# Designing a minibinder for a phasin family protein

The target is a phasin family protein from an unclassified Aquisalimonas.

Target sequence: MTDQTLTQIQKQLDAMIASPARICSGLMLDHFEQLWTLQCEAARAYTTASLECTRAALDISNPTDIQAYVDNQRRLASKLSELAKNDADTVASLNQTFVLKAQEVAGESARSMSRAAEDGVRQLISAAEQNARSASGVAGQAG

Starting binder: SEIKEKMIKKFKKAQKKLEKKLKEADKEIIKEAIENGETPEEAEEKFESAYYDLFLEYPEELQEEMAAL

Computed backbone of the complex, before any changes:
């Protein structure tokens, strides 16, 4: 009886693991996807700026074009600097959001499973008390 | 296709590690509760702490497995 109860409790707790694991795995995948998307967008922006610089350089045909090229380079550098700052801020925000969500899921899952585990321990104690009462009655008769 | 299959294997491996660690924590806490005469409420506090740590560790474990790809 007690062994059967313990096995049933352990089986129940094992079945409860799948949901928190799925939620945590989803959080990790969402976080990875967000970081990956940002990295791809940044790479596209840097590549676009590089090509723009190259095309502008190819259009230099006289000394007056040099001033326009320098002005365009300042504009691109300023744009890329702002993008890099925004991307750094975004990464920090994504990391903070991920940590907070992971802590929330861990806390909710831990509370849910620990309450189920408590009920399991209560059932084990109740079963042991029932067996002890039965054994005490049998031991009194053996005498 | 190959990358997808490797990711699925890594998720299953990480989940199995979590399951194993939780089972070991369950066994140890139940054993101590019985041996020490702990109330269910006292055992619950140990379960919650152990489960919280393990669930918080799981995303880090998964990240390590993904970094190995």
């Amino acid at each position: 009886m007690t062994d059967q109860t313990l096995t049933q409790i352990q089986k129940q707790l094992d079945a409860m693991i799948a949901s928190p694991a799925r939620i945590c795995s989803g959080l990790m995948l969402d976080h990875f996807e967000q970081l990956w998307t940002l990295q791809c967008e940044a790479a596209r922006a840097y590549t676009t700026a590089s090509l723009e610089c190259t095309r502008a350089a190819l259009d230099i045909s006289n000394p007056t074009d040099i001033q326009a090229y320098v002005d365009n380079q300042r504009r691109l550098a300023s744009k890329l600097s702002e993008l890099a700052k925004n991307d750094a801020d975004t990464v920090a925000s994504l990391n903070q959001t991920f940590v907070l969500k992971a802590q929330e899921v861990a806390g909710e899952s831990a509370r849910s499973m620990s309450r189920a585990a408590e009920d399991g321990v209560r059932q084990l104690i109740s079963a042991a008390e029932q067996n002890a009462r039965s054994a005490s009655g049998v031991a009194g008769q053996a005498g | 296709s190959e990358i997808k299959e490797k990711m699925i294997k890594k998720f299953k491996k990480a989940q199995k590690k979590l399951e194993k660690k939780l089972k070991e924590a369950d066994k140890e806490i139940i054993k101590e509760a019985i041996e020490n005469g702990e109330t269910p409420e006292e055992a619950e506090e140990k379960f919650e702490s152990a489960y919280y740590d393990l669930f918080l560790e799981y995303p880090e474990e998964l990240q390590e497995e993904m970094a190995a790809l």

All structures and binding outcomes here come from computation, and none has been measured.

## K to R at position 23, Y to A at position 51

Is this pair of replacements predicted to improve on the starting binder, our first reference? No, it is a large regression.

In the reference, binder K23 forms a salt bridge with target D14, and binder Y51 lies against target A110, M113 and S114. The variant cannot be placed reliably on the target. Arginine keeps the charge while alanine removes a whole ring, so position 51 is the likelier cause.

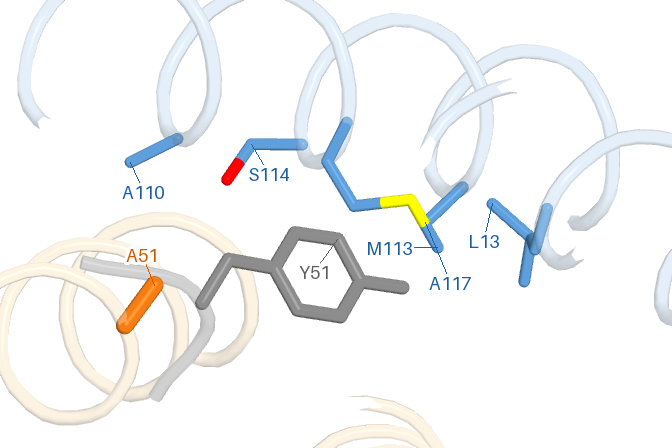
Y to A at position 51 near target A110, M113 and S114, with the old side chain gray, the new one orange and target residues blue. Each close-up shows one of several predicted models, with close polar atoms joined by dashes; the description keeps to bonds found in a majority of the models.

## E to A at position 44, P to F at position 59

Do these replacements damage predicted binding? They don't; it improves.

Binder position 44 gives up a hydrogen bond to target S114 but still touches E118. In the binder's second helix, P59 reaches only target F98, whereas F59 also meets C24, L27, M28 and A102. Filling this hydrophobic patch plausibly helps, as might removing a helix-straining proline, though neither replacement is tested alone. Both carry forward into the new reference.

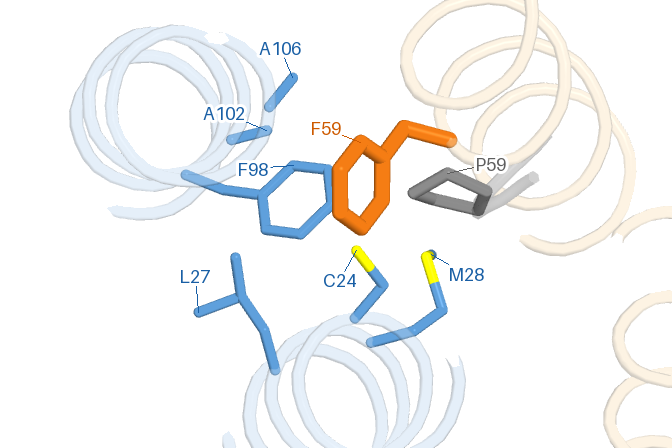
P to F at position 59, with target C24, L27, M28, F98 and A102.

## Y to M at position 51, Y to V at position 52

Does this variant enhance modelled binding? No, it reduces it sharply.

The binder shifts on the target. Position 51 moves from target A110, M113 and S114 to P20, A106 and S109, while position 52 trades A106 and G107 for Q103. The two broad rings may help hold the binder in register against these mostly small residues.

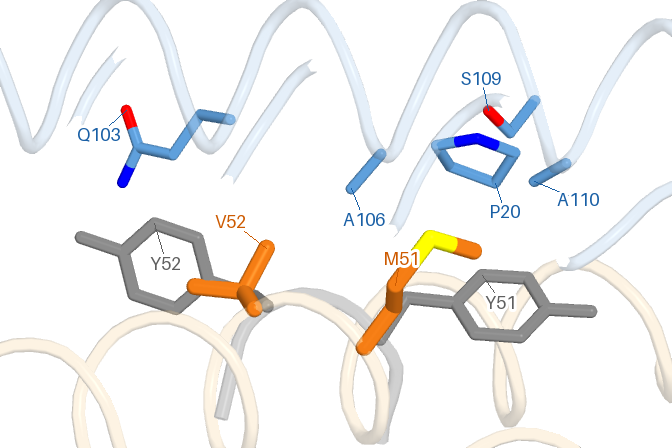
Y to M at position 51 and Y to V at position 52 near target P20, Q103, A106 and S109, with the old binder laid onto the new pose.

## D to N at position 26, Y to F at position 58

Which way does predicted affinity move with these replacements? Upward.

Binder D26, in the first helix, sits close to the equally negative target D14. Neutral N26 hydrogen-bonds to it instead, probably relieving repulsion. Binder F58 loses the tyrosine's hydrogen bond to target S25 but rests against C24 and S25. Binder I30 also gains target Q10 and L13, and binder I34 gains L6. Both replacements join the reference and share the credit.

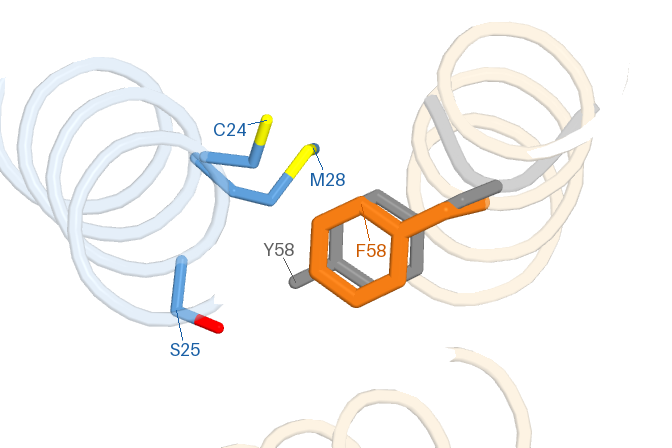
Y to F at position 58, with target C24, S25 and M28.

## N to A at position 26, F to L at position 47

In predicted binding, is this trial an improvement or a regression? A regression.

Binder A26 makes no lasting contact, giving up target L13 and the hydrogen bond to D14. Binder F47 spans target L13, S114, A117 and V121, but leucine only grazes the last three. The contacts just gained by binder I30 and I34 also vanish. Either smaller side chain could loosen this region.

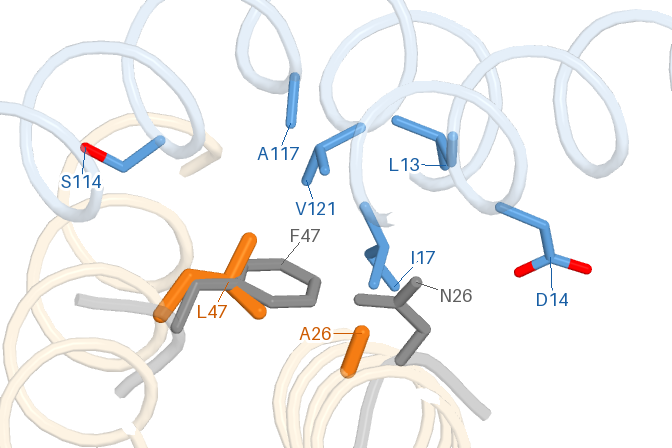
N to A at position 26 and F to L at position 47, with target L13, D14, S114, A117 and V121.

## I to A at position 3, M to I at position 66

Does modelled binding suffer with these replacements? It doesn't; it is stable.

Binder position 3 still touches target W36 as alanine. Binder M66 reaches target M28, H31, F32 and L35, while isoleucine keeps only F32. Contacts near the binder's termini seem to have some slack. The reference stays.

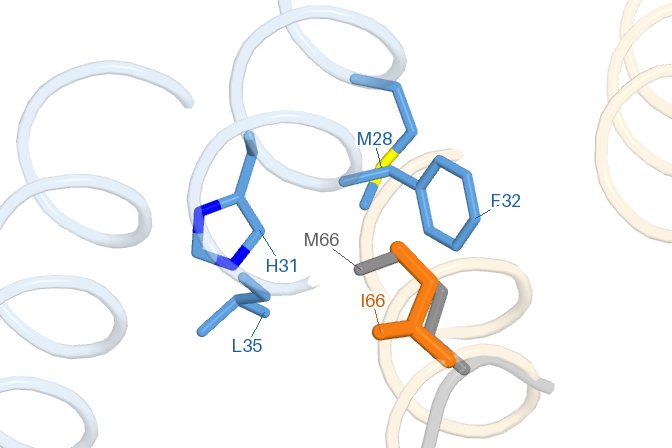
M to I at position 66, with target M28, H31, F32 and L35.

## P to A at position 40, L to Q at position 56

Does this pair enhance predicted binding? No, it is essentially unaltered.

Binder A40 keeps the proline's contacts with target V121 and R122 but loses I125. Binder L56 rests on target Q103 and A106, which the more polar glutamine merely brushes. Neither loss appears costly, and neither replacement is kept.

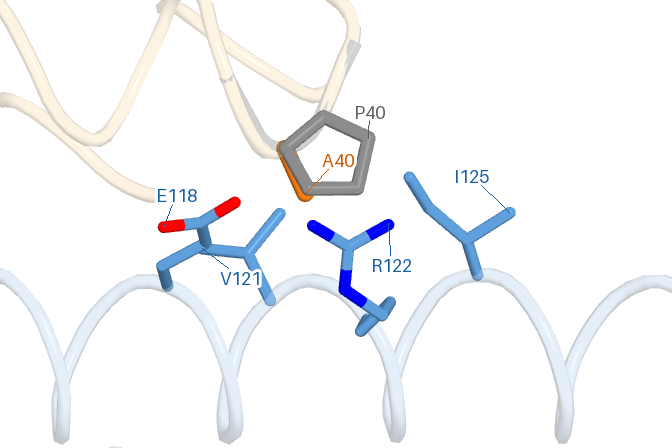
P to A at position 40, with target V121, R122 and I125.

## A to V at position 43, L to Q at position 56

Where does computed affinity go with these replacements? Downward.

Binder Q56 again makes only faint contact. Binder position 43 touches target V121 as either alanine or valine, while binder E48 loses target R111 and S114. Since glutamine is tolerated in the previous trial, suspicion falls on valine, whose branched side chain may fit poorly here and is less suited to a helix.

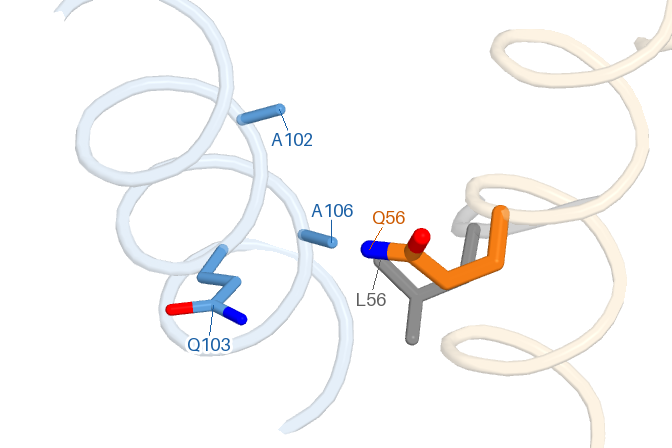
L to Q at position 56, with target A102, Q103 and A106.

## M to T at position 7, M to L at position 66

Is this variant predicted to bind better or worse than the reference? Neither; it performs on par.

Binder position 7 touches target F32 before and after. Binder L66 retains the methionine's hydrophobic partners, target M28, F32 and L35, and loses H31. This end of the interface again seems accommodating, and the reference is unchanged.

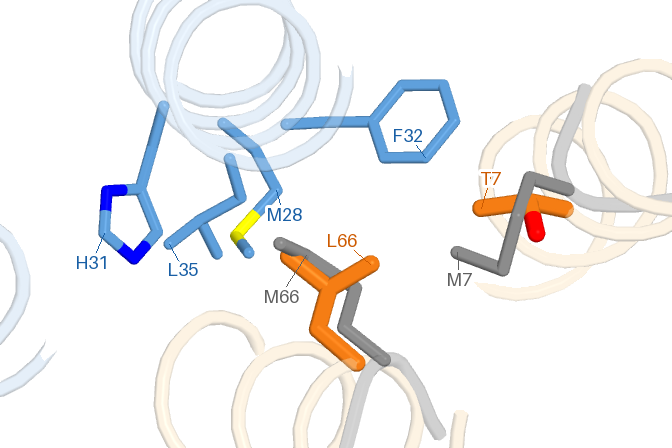
M to T at position 7 and M to L at position 66, with target M28, H31, F32 and L35.

## E to D at position 19, F to L at position 59

Do these replacements harm predicted binding? They do, severely.

In the reference, binder E19 lies against target I17 and A21, and binder F59 against C24, L27, F98 and A102. The variant has no dependable bound structure. Both side chains shrink, so either may fall short of its partners. Size alone is an incomplete explanation, since the starting binder docks with proline at 59.

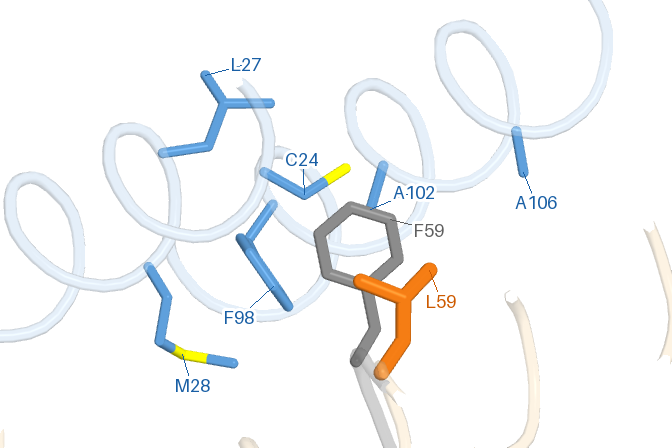
F to L at position 59, with target C24, L27, F98 and A102.

## K to Y at position 23, E to N at position 41

Is binding expected to strengthen in this trial? No, it weakens greatly.

Binder K23 lies along target D14 and I17. Binder E41 forms a salt bridge with target R122, although it is also near the negative E118. Both charges are removed, and the model finds no convincing placement. A bulky, neutral ring may suit D14 poorly, but this trial cannot separate the replacements.

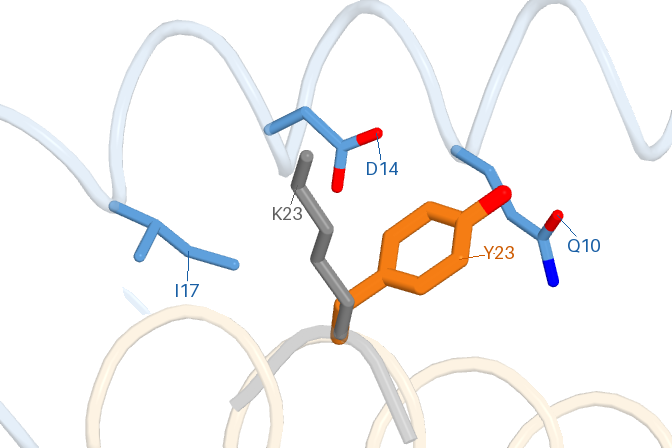
K to Y at position 23, with target Q10, D14 and I17.

## N to V at position 26, Y to F at position 51

In which direction do these replacements move predicted affinity? Steeply downward.

Binder V26 touches target I17 instead of L13 and cannot hydrogen-bond to D14 through its side chain. Binder F51 keeps target A110, M113 and S114 but loses M16. As with alanine at 26, binder I30 and I34 lose their contacts with target Q10, L13 and L6. That recurrence suggests asparagine helps seat this region, though the missing tyrosine hydroxyl may also matter.

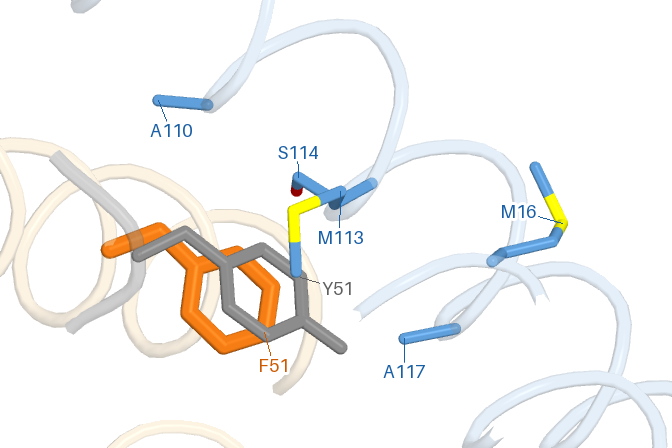
Y to F at position 51, with target M16, A110, M113 and S114.

## E to R at position 19, Q to L at position 63

Is this pair an advance or a setback for modelled binding? A setback.

Binder R19 keeps target I17 and trades A21 for A18, but brings a positive charge close to target R22. Binder L63 adds target M28 to the glutamine's contact with F98. Repulsion at 19 may outweigh that hydrophobic gain, and binder F47 also loses target L13.

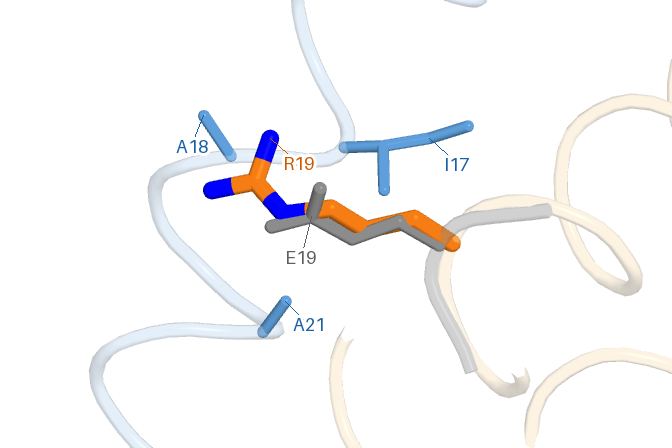
E to R at position 19, with target I17, A18 and A21.

## K to F at position 4, E to K at position 41

Is predicted binding impaired by these replacements? It isn't; it holds steady.

Binder position 4 keeps target F32 and loses W36. Binder K41 gives up the salt bridge to target R122 and hardly reaches E118. That bridge therefore seems dispensable, which points toward tyrosine at 23 as the cause of the earlier drop with asparagine at 41. The reference stands.

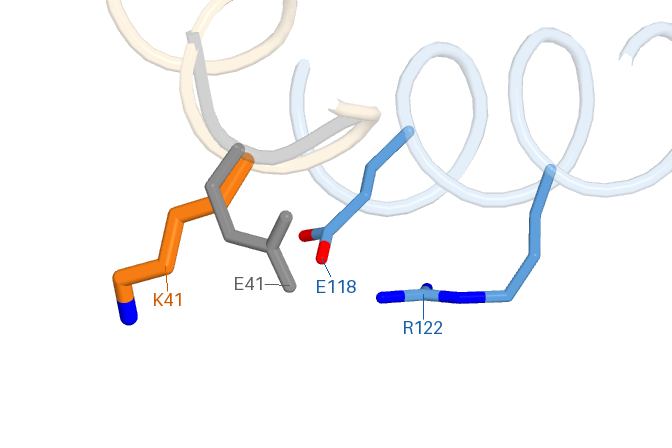
E to K at position 41, with target E118 and R122.

## E to W at position 19, L to V at position 22

Does this variant boost computed binding? No, it reduces it drastically.

Binder E19 and L22 both rest on target I17 in the reference, and the variant's position on the target is uncertain. Tryptophan may crowd this spot, or valine may be too short to cover I17. There are no reliable new contacts to decide between these explanations.

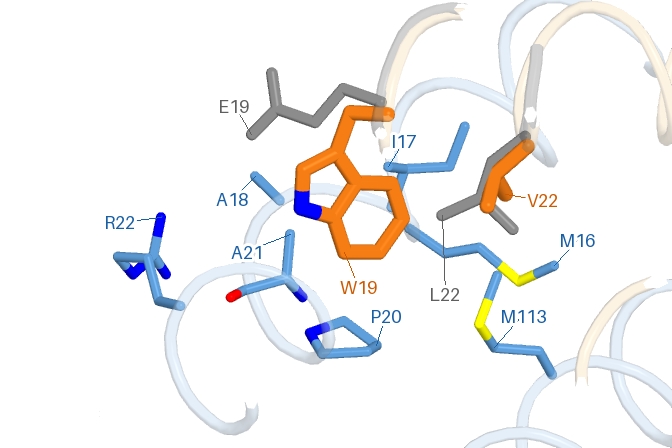
E to W at position 19 and L to V at position 22 near target I17 and A21, with the variant laid onto the earlier design's pose.

## K to R at position 23, Y to A at position 51, on the current reference

Which way does predicted affinity go when this pair is tried again? Far downward.

This time there is a bound model to inspect. Binder R23 keeps target I17 but loses D14. Binder A51 retains only target A110, leaving M16, M113 and S114 behind, and binder N26 loses its hydrogen bond to D14. Both the missing ring and the disturbance around D14 could contribute.

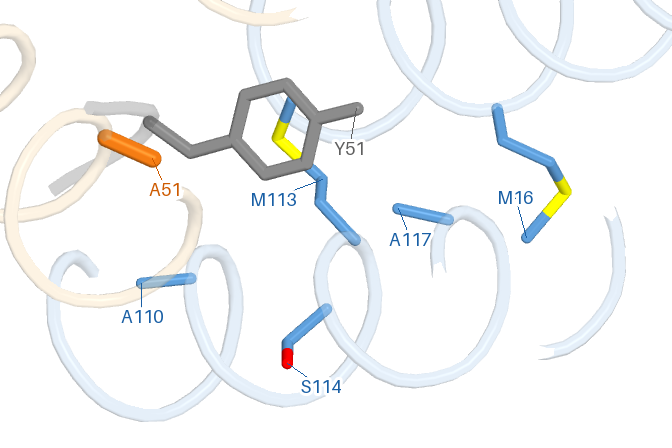
Y to A at position 51, with target M16, A110, M113 and S114.

## The best design and what the target wants

The best design carries D to N at position 26, E to A at position 44, Y to F at position 58 and P to F at position 59. It is predicted to bind better than the starting binder, with a confidently modelled interface.

Final binder: SEIKEKMIKKFKKAQKKLEKKLKEANKEIIKEAIENGETPEEAAEKFESAYYDLFLEFFEELQEEMAAL

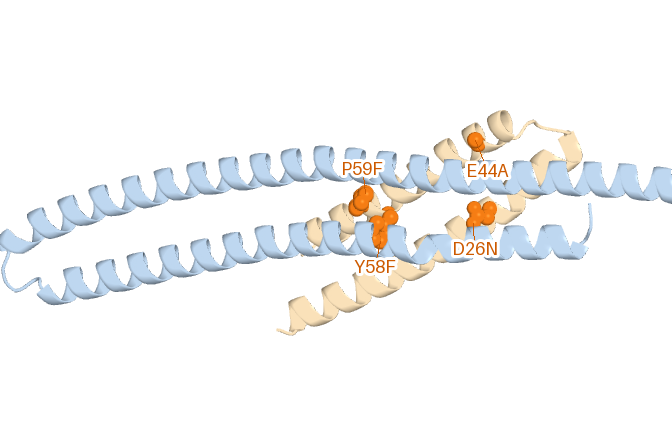
The whole final complex, with the target pale blue, the binder pale orange and side chains that differ from the start as orange spheres.

Because the replacements come in pairs, preferences at single positions are inferences. On the binder's second helix, the predictions favor a run of aromatic side chains: F47 against target A117 and V121, Y51 against M16 and M113, Y52 against A106 and G107, F58 against C24 and S25, and F59 in the hydrophobic patch around L27 and F98. Binder F55, never varied, covers target P20. Alanine suits binder positions 43 and 44.

On the first helix, they favor a neutral hydrogen-bonding side chain at 26 and lysine at 23, both facing target D14, with E19 and L22 covering target I17. Binder positions 3, 4, 7, 40, 41, 56 and 66 appear more forgiving.

The predictions argue against shrinking the aromatic side chains, placing like charges beside target D14 or R22, and putting alanine or valine at binder position 26. Every variant that replaces binder E19, K23 or Y51 is predicted to bind less well, so these are best preserved.